Antibody Fv variants against an Aneurinibacillus YorD domain protein

An aspartate in a loop of the target, surrounded by residues of the antibody's VL, was the landmark of this site. The target was a bacteriophage SP-beta YorD domain-containing protein from Aneurinibacillus. All structures and effects on binding were a prediction model's plausible estimates, and none was measured.

Target sequence: MVIQVHRVDKDGFYMEPVLIEQNDVIEDENIVTIDPPEGLYKPRWLDGEWLEGLTSEEIEEIKKTVPQEPDPIEQLQAENAALMMQVAQLEAKNEQQAGDTAFLILKNVELEAQATQTAQEQASLLMELTMKGVL

Starting design: VH: QVQLVQSGAEVKKPGSSVKVSCKASGGIYSYYSISWVRQAPGQGLEYLGWINLEYGTPKYNEKFKGRVTITADKSTSTAYMELSSLRSEDTAVYYCARPLYNPAYGGGLYYWGQGTMVTVSS VL: DVVMTQSPLSLPVTLGQPASISCRSSQSLVDTDGNNLLYWFQQRPGQSPRRLIYKASNRDSGVPDRFSGSGSGTDFTLKISRVEAEDVGVYYCMQARLILETFGQGTKLEIK

Structure prediction before any mutation:
């Protein structure tokens, strides 16, 4: 079975994924079998754990240069506001759909009644033809 | 709002090569990878390869090994994919994509370029 | 290579009804932290793919809550609770557990 491990450089910074067989012996100290956790901009393996390899200043600079990627707190606040707007829109749409559903239910009842009547008429005709020896 | 801007459509003859570029607006290539994915008309998505922009080391789908070359230029924040010995079945839209670098939203291919149509015909 | 198998490949659905798309991988997608590295994409006609679900069950920002992902290990499902007209397109699963990500064949969702 093939598994993915991680190569780091001499300072512990993430370089590349590496595919190995599950039972391979790993003697290279620059191979890490533990996956980097989410939340790291530049993963660094140090003293048996993954750490953030960028400074606060470097992270702030990255945030300035990615126009669509707000920090997690700002993103959660924006998502909450959007959800509140969606709830309001869904409530209005739900009222409209209730009327549409009532109409469709009435149409379905009519169509089912017509289908039942047609099936009954077909069965009666078939019975009549059979008794007369046509079929 | 497009984060990854690719070069324009190309029409190529069989046996030739094509080189598609992918420039990141915002200029943060050095910490992340770029992936290349293609889609033939009416078909699904097919992964071509990957490159780490910091170290410049590519990895290739074995199906295309020997014909695909993926490179990067950190000074221009641009990645390149070159496909050689073109065949008619290489006609496809070629996409670049990269993961979201804010891990709170996970990995995978979050940002996608607009795609580059490459048509191989005689 | 990790093979990703989707079913159905074609999914006609009546407006307002639920839809369900299955994705199976040839091996486990669980990482060392217990996360399932499976992703769902939507591709509307003429557009680039759009990520909907990351790590099997988490919706990306701006994805309607009628989309939900579930499953673990090798078996995964994308559900749309009430299909809307704008949901027409092709849906792909993708694994990211092993480098050189692989996609499912795609499921074309149509309104009928």
């Amino acid at each position: 079975m093939v598994i993915q491990v991680h190569r780091v450089d001499k300072d512990g910074f993430y370089m590349e994924p590496v595919l190995i067989e599950q039972n391979d012996v790993i003697e290279d100290e620059n191979i890490v079998t533990i996956d980097p956790p989410e939340g790291l901009y530049k993963p660094r393996w140090l003293d048996g754990e993954w750490l953030e390899g960028l400074t606060s200043e470097e992270i702030e600079e990255i945030k300035k240069t990615v126009p669509q990627e707000p920090d997690p707190i700002e993103q959660l606040q924006a998502e909450n506001a959007a959800l509140m707007m969606q709830v309001a829109q869904l409530e209005a749409k739900n009222e409209q759909q209730a009327g549409d559903t009532a109409f469709l239910i009435l149409k379905n009842v009519e169509l089912e009644a017509q289908a039942t009547q047609t099936a009954q008429e077909q069965a009666s005709l078939l019975m009549e033809l059979t008794m007369k020896g046509v079929l | 709002q497009v984060q990854l801007v690719q070069s324009g459509a190309e029409v190529k003859k069989p046996g030739s090569s094509v080189k598609v570029s992918c420039k990141a607006s915002g200029g943060i290539y050095s910490y992340y990878s770029i992936s290349w994915v293609r889609q033939a008309p009416g078909q699904g998505l097919e992964y071509l390869g990957w490159i780490n922009l910091e170290y410049g080391t590519p990895k290739y789908n074995e199906k295309f090994k020997g014909r695909v070359t993926i490179t990067a230029d950190k000074s221009t924040s641009t990645a390149y994919m070159e496909l050689s010995s073109l065949r008619s079945e290489d006609t496809a839209v070629y996409y670049c994509a990269r993961p979201l670098y804010n891990p709170a939203y996970g990995g995978g291919l979050y940002y996608w370029g607009q795609g580059t149509m490459v048509t191989v015909s005689s | 290579d990790v093979v990703m198998t989707q079913s159905p490949l074609s999914l006609p659905v009546t407006l307002g009804q639920p839809a369900s798309i299955s994705c199976r991988s040839s091996q486990s997608l669980v990482d060392t932290d217990g996360n399932n590295l499976l992703y769902w994409f939507q591709q509307r006609p003429g557009q680039s793919p759009r990520r909907l679900i990351y790590k099997a069950s988490n919706r990306d920002s701006g994805v309607p809550d009628r989309f939900s992902g579930s499953g673990s290990g090798t078996d995964f499902t994308l559900k749309i609770s009430r299909v809307e007209a704008e949901d027409v397109g092709v849906y792909y699963c993708m694994q990211a557990r092993l480098i050189l990500e692989t996609f499912g064949q795609g499921t074309k969702l149509e309104i009928k």

Numbering is sequential along each chain. Antibody residues are marked VH or VL, and unmarked residues belong to the target. Each variant was made from, and compared with, the best design so far, called the working design.

Under the VH Y31D variant, interaction with the target was predicted to be strongly disfavoured. This CDR-H1 tyrosine had rested against Lys42, Leu54 and Ile62, and with aspartate no reliable complex emerged. A short, charged side chain probably suited this largely nonpolar patch poorly, despite the nearby lysine.

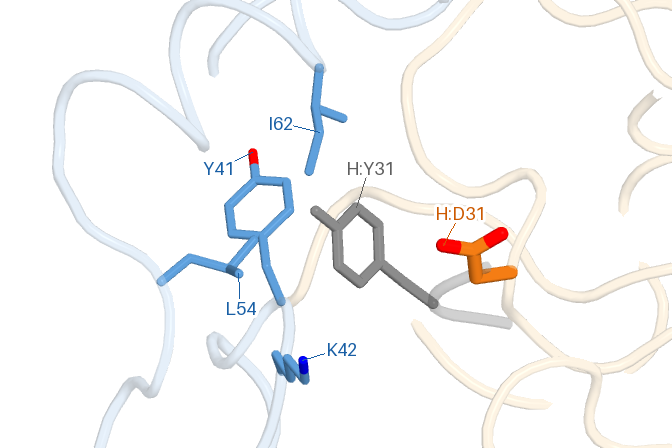
VH Y31D laid onto the working design's pose near Tyr41, Lys42, Leu54 and Ile62, with the old side chain gray, the new one orange and target residues blue. Here and below, any dashes link polar atoms that lie close in one sampled model; only those that persist from model to model count as bonds in the text.

Predicted binding after VH G106E with VL K55E was, tentatively, about the same. The backbone of VH Gly106 had hydrogen-bonded to Glu38, and VL Lys55 had formed a salt bridge with it. Both links disappeared, leaving VL Glu55 beside a like charge. The pose shifted and the VH framework met Met85 and Gln89, which may have compensated. The variant was not kept.

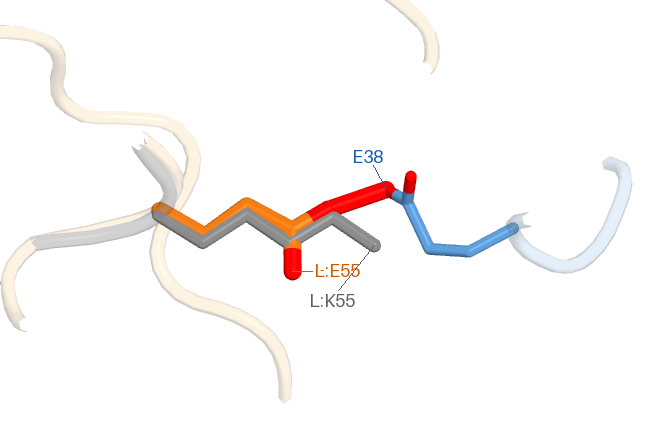
VL K55E beside Glu38, with the old binder laid onto the new pose.

What VH I28T/P103G/Y105P with VL I99P produced was much weaker predicted binding. VH Pro103 had lain against Glu38 and Gly39, VH Tyr105 had bonded to Gln75, and VH Ile28 had lacked a lasting contact. VL Ile99 had touched Pro17 and Leu19 while its backbone bonded to Gln4. The variant could not be placed with confidence. Proline might have disrupted that backbone bond, or CDR-H3 might have lost its shape.

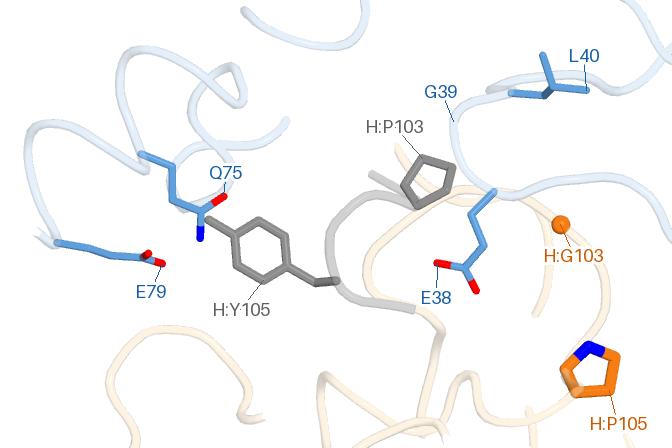
VH P103G/Y105P laid onto the working design's pose near Glu38, Gly39 and Gln75.

When it came to VL T32E/L98S, modelled binding got much worse. VL Thr32 had hydrogen-bonded to Asp35, the landmark aspartate, through both backbone and side chain, and VL Leu98 had nestled against Ile3, Gln4 and Leu19. No dependable pose remained. Charge repulsion at Asp35 and lost hydrophobic contact with the strands were both plausible causes.

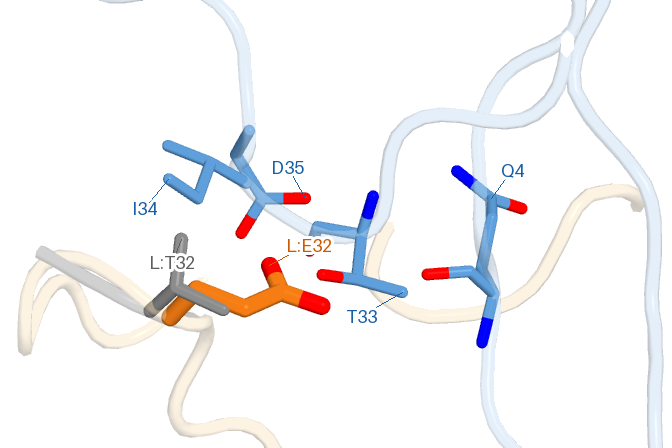
VL T32E laid onto the working design's pose near Thr33, Ile34 and Asp35.

VH Y55M yielded a binder expected to grip the target far less firmly than the working design. The CDR-H2 tyrosine had hydrogen-bonded to Asp9 and leaned on Met15, whereas the variant's placement was uncertain. Methionine kept the hydrophobic character but lacked the ring and hydroxyl, suggesting that one or both mattered.

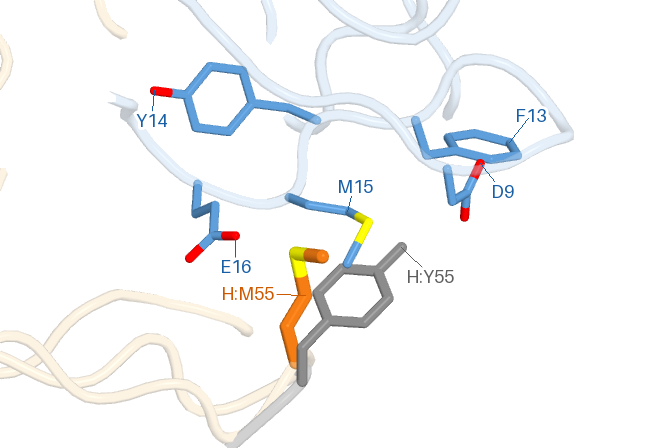
VH Y55M laid onto the working design's pose near Asp9, Tyr14 and Met15.

Under VH Y111G with VL R97Y, the computed interaction was heavily disfavoured. VH Tyr111 had bonded to Glu69, and VL Arg97 had paired its charge with Asp35. The model found no convincing arrangement without them. Losing the salt bridge or the tyrosine's bulk could each have been responsible.

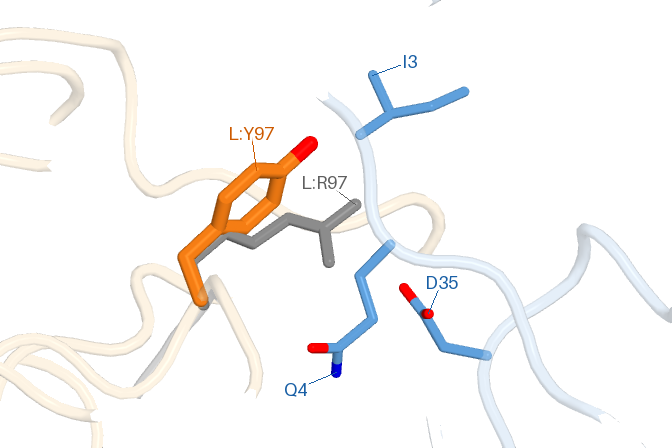
VL R97Y laid onto the working design's pose near Ile3, Gln4 and Asp35.

Predicted binding after VH N102G was greatly improved. The asparagine had touched Glu69 and bonded to the backbone of Pro70. In a shifted pose, the glycine instead made a backbone-to-backbone hydrogen bond with Leu40. VH Tyr101 gained Glu38 and Gly39, and VH Pro103 reached Tyr14, although VH Tyr31 left Ile62. Removing the side chain apparently let CDR-H3 settle closely against the target loop. This variant became the working design.

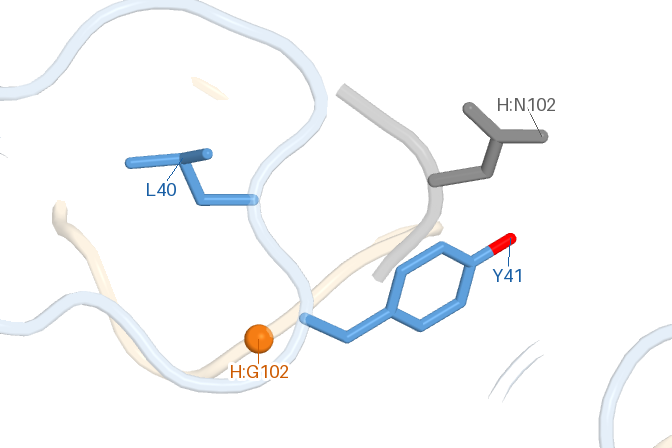
VH N102G beside Leu40 and Tyr41, with the old binder laid onto the new pose.

What VH I28F/G102S/A104Y with VL D31F produced was far weaker modelled binding. VH Tyr104 added Tyr14 to the alanine's contact with Pro36, VL Phe31 replaced a like charge beside Asp35, and VH Phe28 found no regular partner. However, VH Ser102 lost the Leu40 bond, and the pose moved, separating VH Tyr101 from Tyr41 and VH Pro103 from Tyr14. Losing the glycine was a likely cause, though it was not isolated.

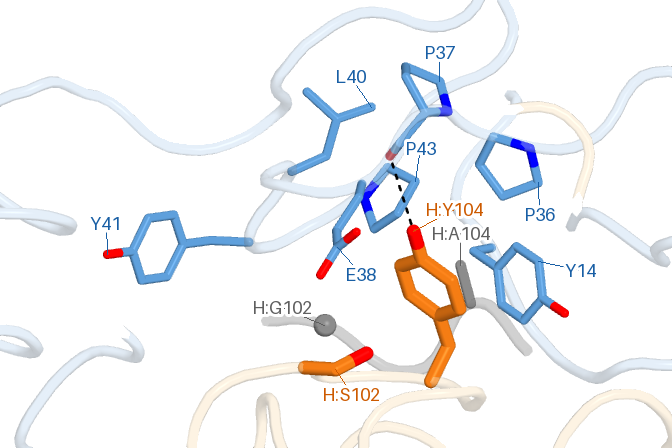
VH G102S/A104Y near Tyr14, Pro36, Leu40 and Tyr41.

As for VH Y29F/Y55N with VL L98S/I99N, predicted binding got much worse. In the working design, VH Tyr29 bonded to the Tyr41 backbone and lay against Tyr41, Leu54 and Ile62. VH Tyr55 held Asp9 and Met15, while the VL pair covered Ile3, Gln4, Pro17 and Leu19. No trustworthy complex resulted, perhaps because several patches were weakened together.

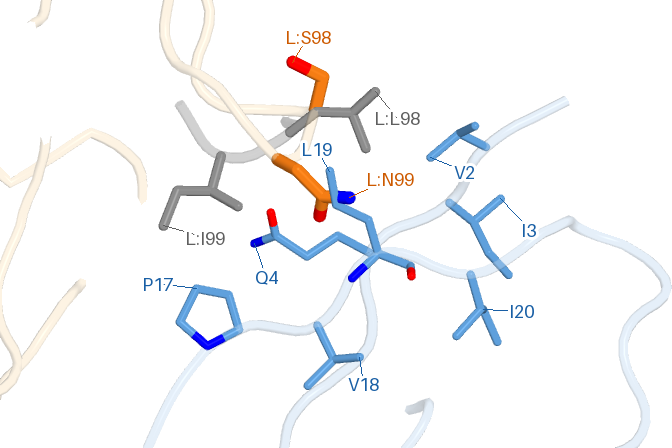
VL L98S/I99N laid onto the working design's pose near Ile3, Gln4, Pro17 and Leu19.

VH I28N/G102Y yielded a binder computed to hold the target much less firmly. VH Asn28, like the isoleucine, made no persistent contact. VH Tyr102 reached Tyr14, Tyr41 and Pro43 but gave up the Leu40 bond, and VH Tyr101 lost Glu38. The added aromatic contact seemed a poor substitute for a close backbone approach.

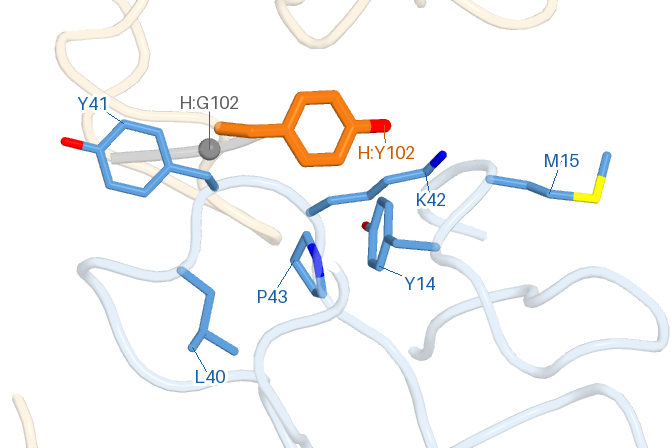
VH G102Y among Tyr14, Leu40, Tyr41 and Pro43.

Under VH A104Y alone, the predicted interaction was essentially unaffected. The tyrosine kept Pro36 and added His6 and Tyr14, and VL Leu98 gained Val2. Meanwhile VH Tyr105 left Gln4 and VL Thr32 lost a hydrogen bond to Asp35, so gains and losses may have cancelled. The working design kept its alanine.

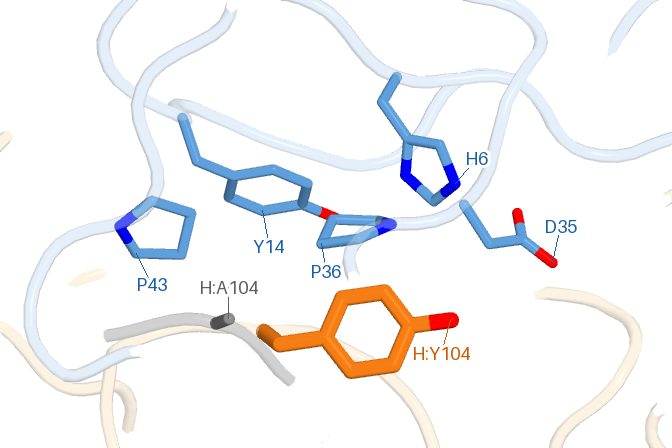
VH A104Y beside His6, Tyr14 and Pro36.

Modelled binding after VH I28L/Y29F/G102N with VL I99T was sharply reduced. In an altered pose, VH Leu28 met Tyr41, Ile62 and Val66, but VH Phe29 disengaged. VH Asn102 only grazed the loop around Leu40, without the backbone bond, while VL Thr99 preserved most of the isoleucine's contacts. A new salt bridge from VH Glu54 to Lys42 did not rescue the variant, whose losses in CDR-H1 and CDR-H3 probably dominated.

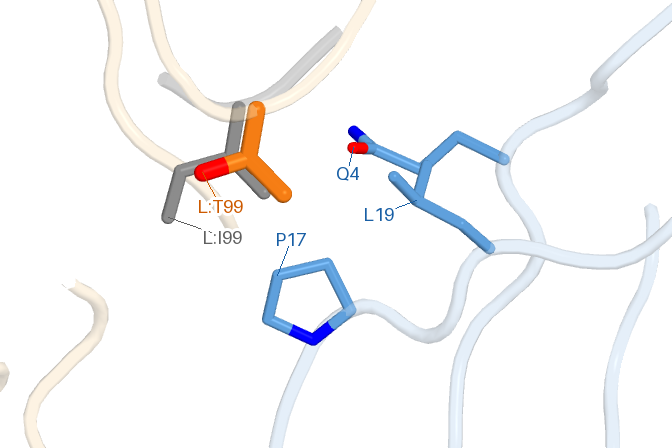
VL I99T near Gln4, Pro17 and Leu19, with the old binder laid onto the new pose.

What VH Y29L with VL I99N produced was much weaker computed binding. VH Leu29 retained none of the tyrosine's hold on Tyr41, Leu54 and Ile62. VL Asn99 kept Pro17 and the backbone bond to Gln4, but both it and VL Leu98 lost Leu19. VH Gly102 even gained a backbone bond to Tyr41, suggesting that backbone pairing could not replace hydrophobic cover.

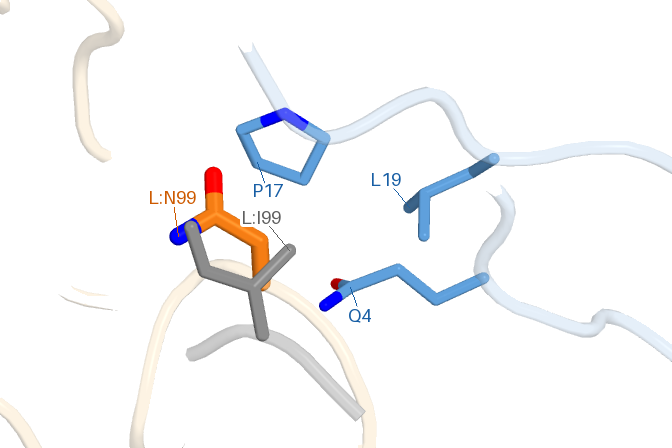
VL I99N near Gln4, Pro17 and Leu19.

When it came to VH Y55R with VL T32I, expected binding got far worse. Both mutations removed hydroxyls that had bonded to aspartates, Asp9 for VH Tyr55 and Asp35 for VL Thr32, and the model could not settle on a pose. Arginine's charge might have suited Asp9, but any benefit was evidently insufficient in this pair.

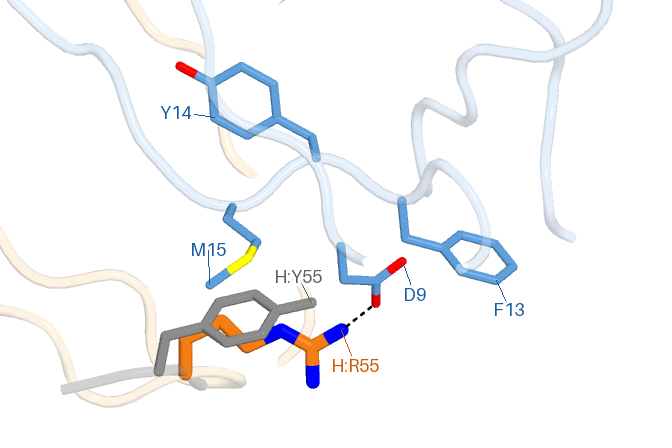
VH Y55R near Asp9, Phe13, Tyr14 and Met15.

VH Y105P with VL D33N yielded a binder predicted to grip more firmly than the working design. VH Pro105 traded the tyrosine's contact with Gln4 for Tyr14 and Pro17, and VH Ala104 moved from Pro36 to Tyr14. VL Asp33 had only brushed Asp35, whereas the neutral asparagine bonded to its backbone and presumably eased repulsion. Either mutation could have supplied the gain, and both were carried forward. The same proline had appeared in a poor variant earlier, with different companions and before VH N102G.

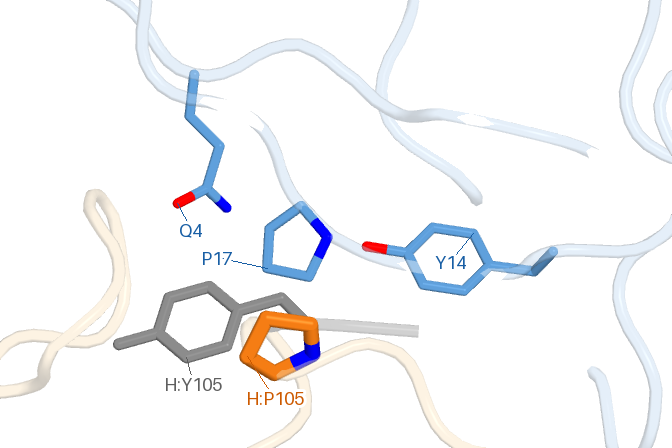
VH Y105P near Gln4, Tyr14 and Pro17.

Under VH I28V/Y31F/P58T/A104Y, interaction with the target was predicted to be favoured. VH Phe31 kept Lys42 and Leu54 and added Tyr41 and Ile62, consistent with a patch that preferred a nonpolar ring. VH Tyr104 extended from Tyr14 to His6 and Pro36. VH Val28 lost a faint contact with Glu61, and VH Thr58 newly skimmed Glu16, while neighbouring VH Thr57 gained a bond to the Met15 backbone. VH A104Y had been neutral alone, so the gain probably involved its companions or the changed loop. All four mutations were kept.

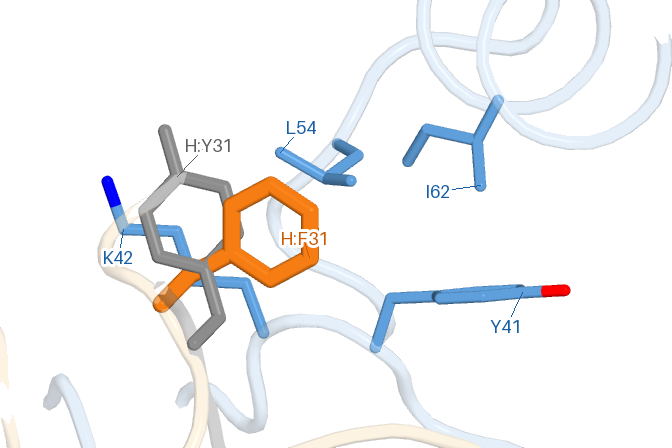
VH Y31F among Tyr41, Lys42, Leu54 and Ile62.

This variant was the best overall, carrying VH I28V/Y31F/P58T/N102G/A104Y/Y105P and VL D33N. It ranked far above the start and had a confidently predicted interface.

Final design: VH: QVQLVQSGAEVKKPGSSVKVSCKASGGVYSFYSISWVRQAPGQGLEYLGWINLEYGTTKYNEKFKGRVTITADKSTSTAYMELSSLRSEDTAVYYCARPLYGPYPGGGLYYWGQGTMVTVSS VL: DVVMTQSPLSLPVTLGQPASISCRSSQSLVDTNGNNLLYWFQQRPGQSPRRLIYKASNRDSGVPDRFSGSGSGTDFTLKISRVEAEDVGVYYCMQARLILETFGQGTKLEIK

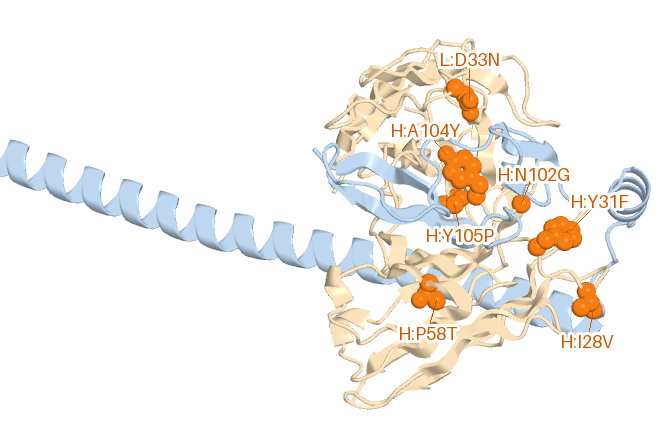
The whole final complex, with the target pale blue, the binder pale orange and side chains that differ from the start as orange spheres.

The predictions favoured glycine at VH 102, paired backbone to backbone with Leu40, followed by proline, tyrosine and proline at VH 103 to 105 around Tyr14. They favoured tyrosine at VH 29 and an aromatic ring at VH 31 for the patch of Tyr41, Leu54 and Ile62, and tyrosine at VH 55 for Asp9 and Met15. Asp35 was best served by VL Thr32, VL Asn33 and VL Arg97, and the strands by hydrophobic side chains at VL 98 and 99. The preferences in VL and at VH 29, 103 and 105 rested on combined mutations, and the salt bridge to Glu38 appeared dispensable.

The predictions disfavoured aspartate at VH 31 and every replacement tried at VH 55. They also went against variants that put a side chain back at VH 102, made VL 98 or 99 polar, or removed the threonine or arginine facing Asp35. Additional contacts were no benefit overall where they came at the cost of these anchors.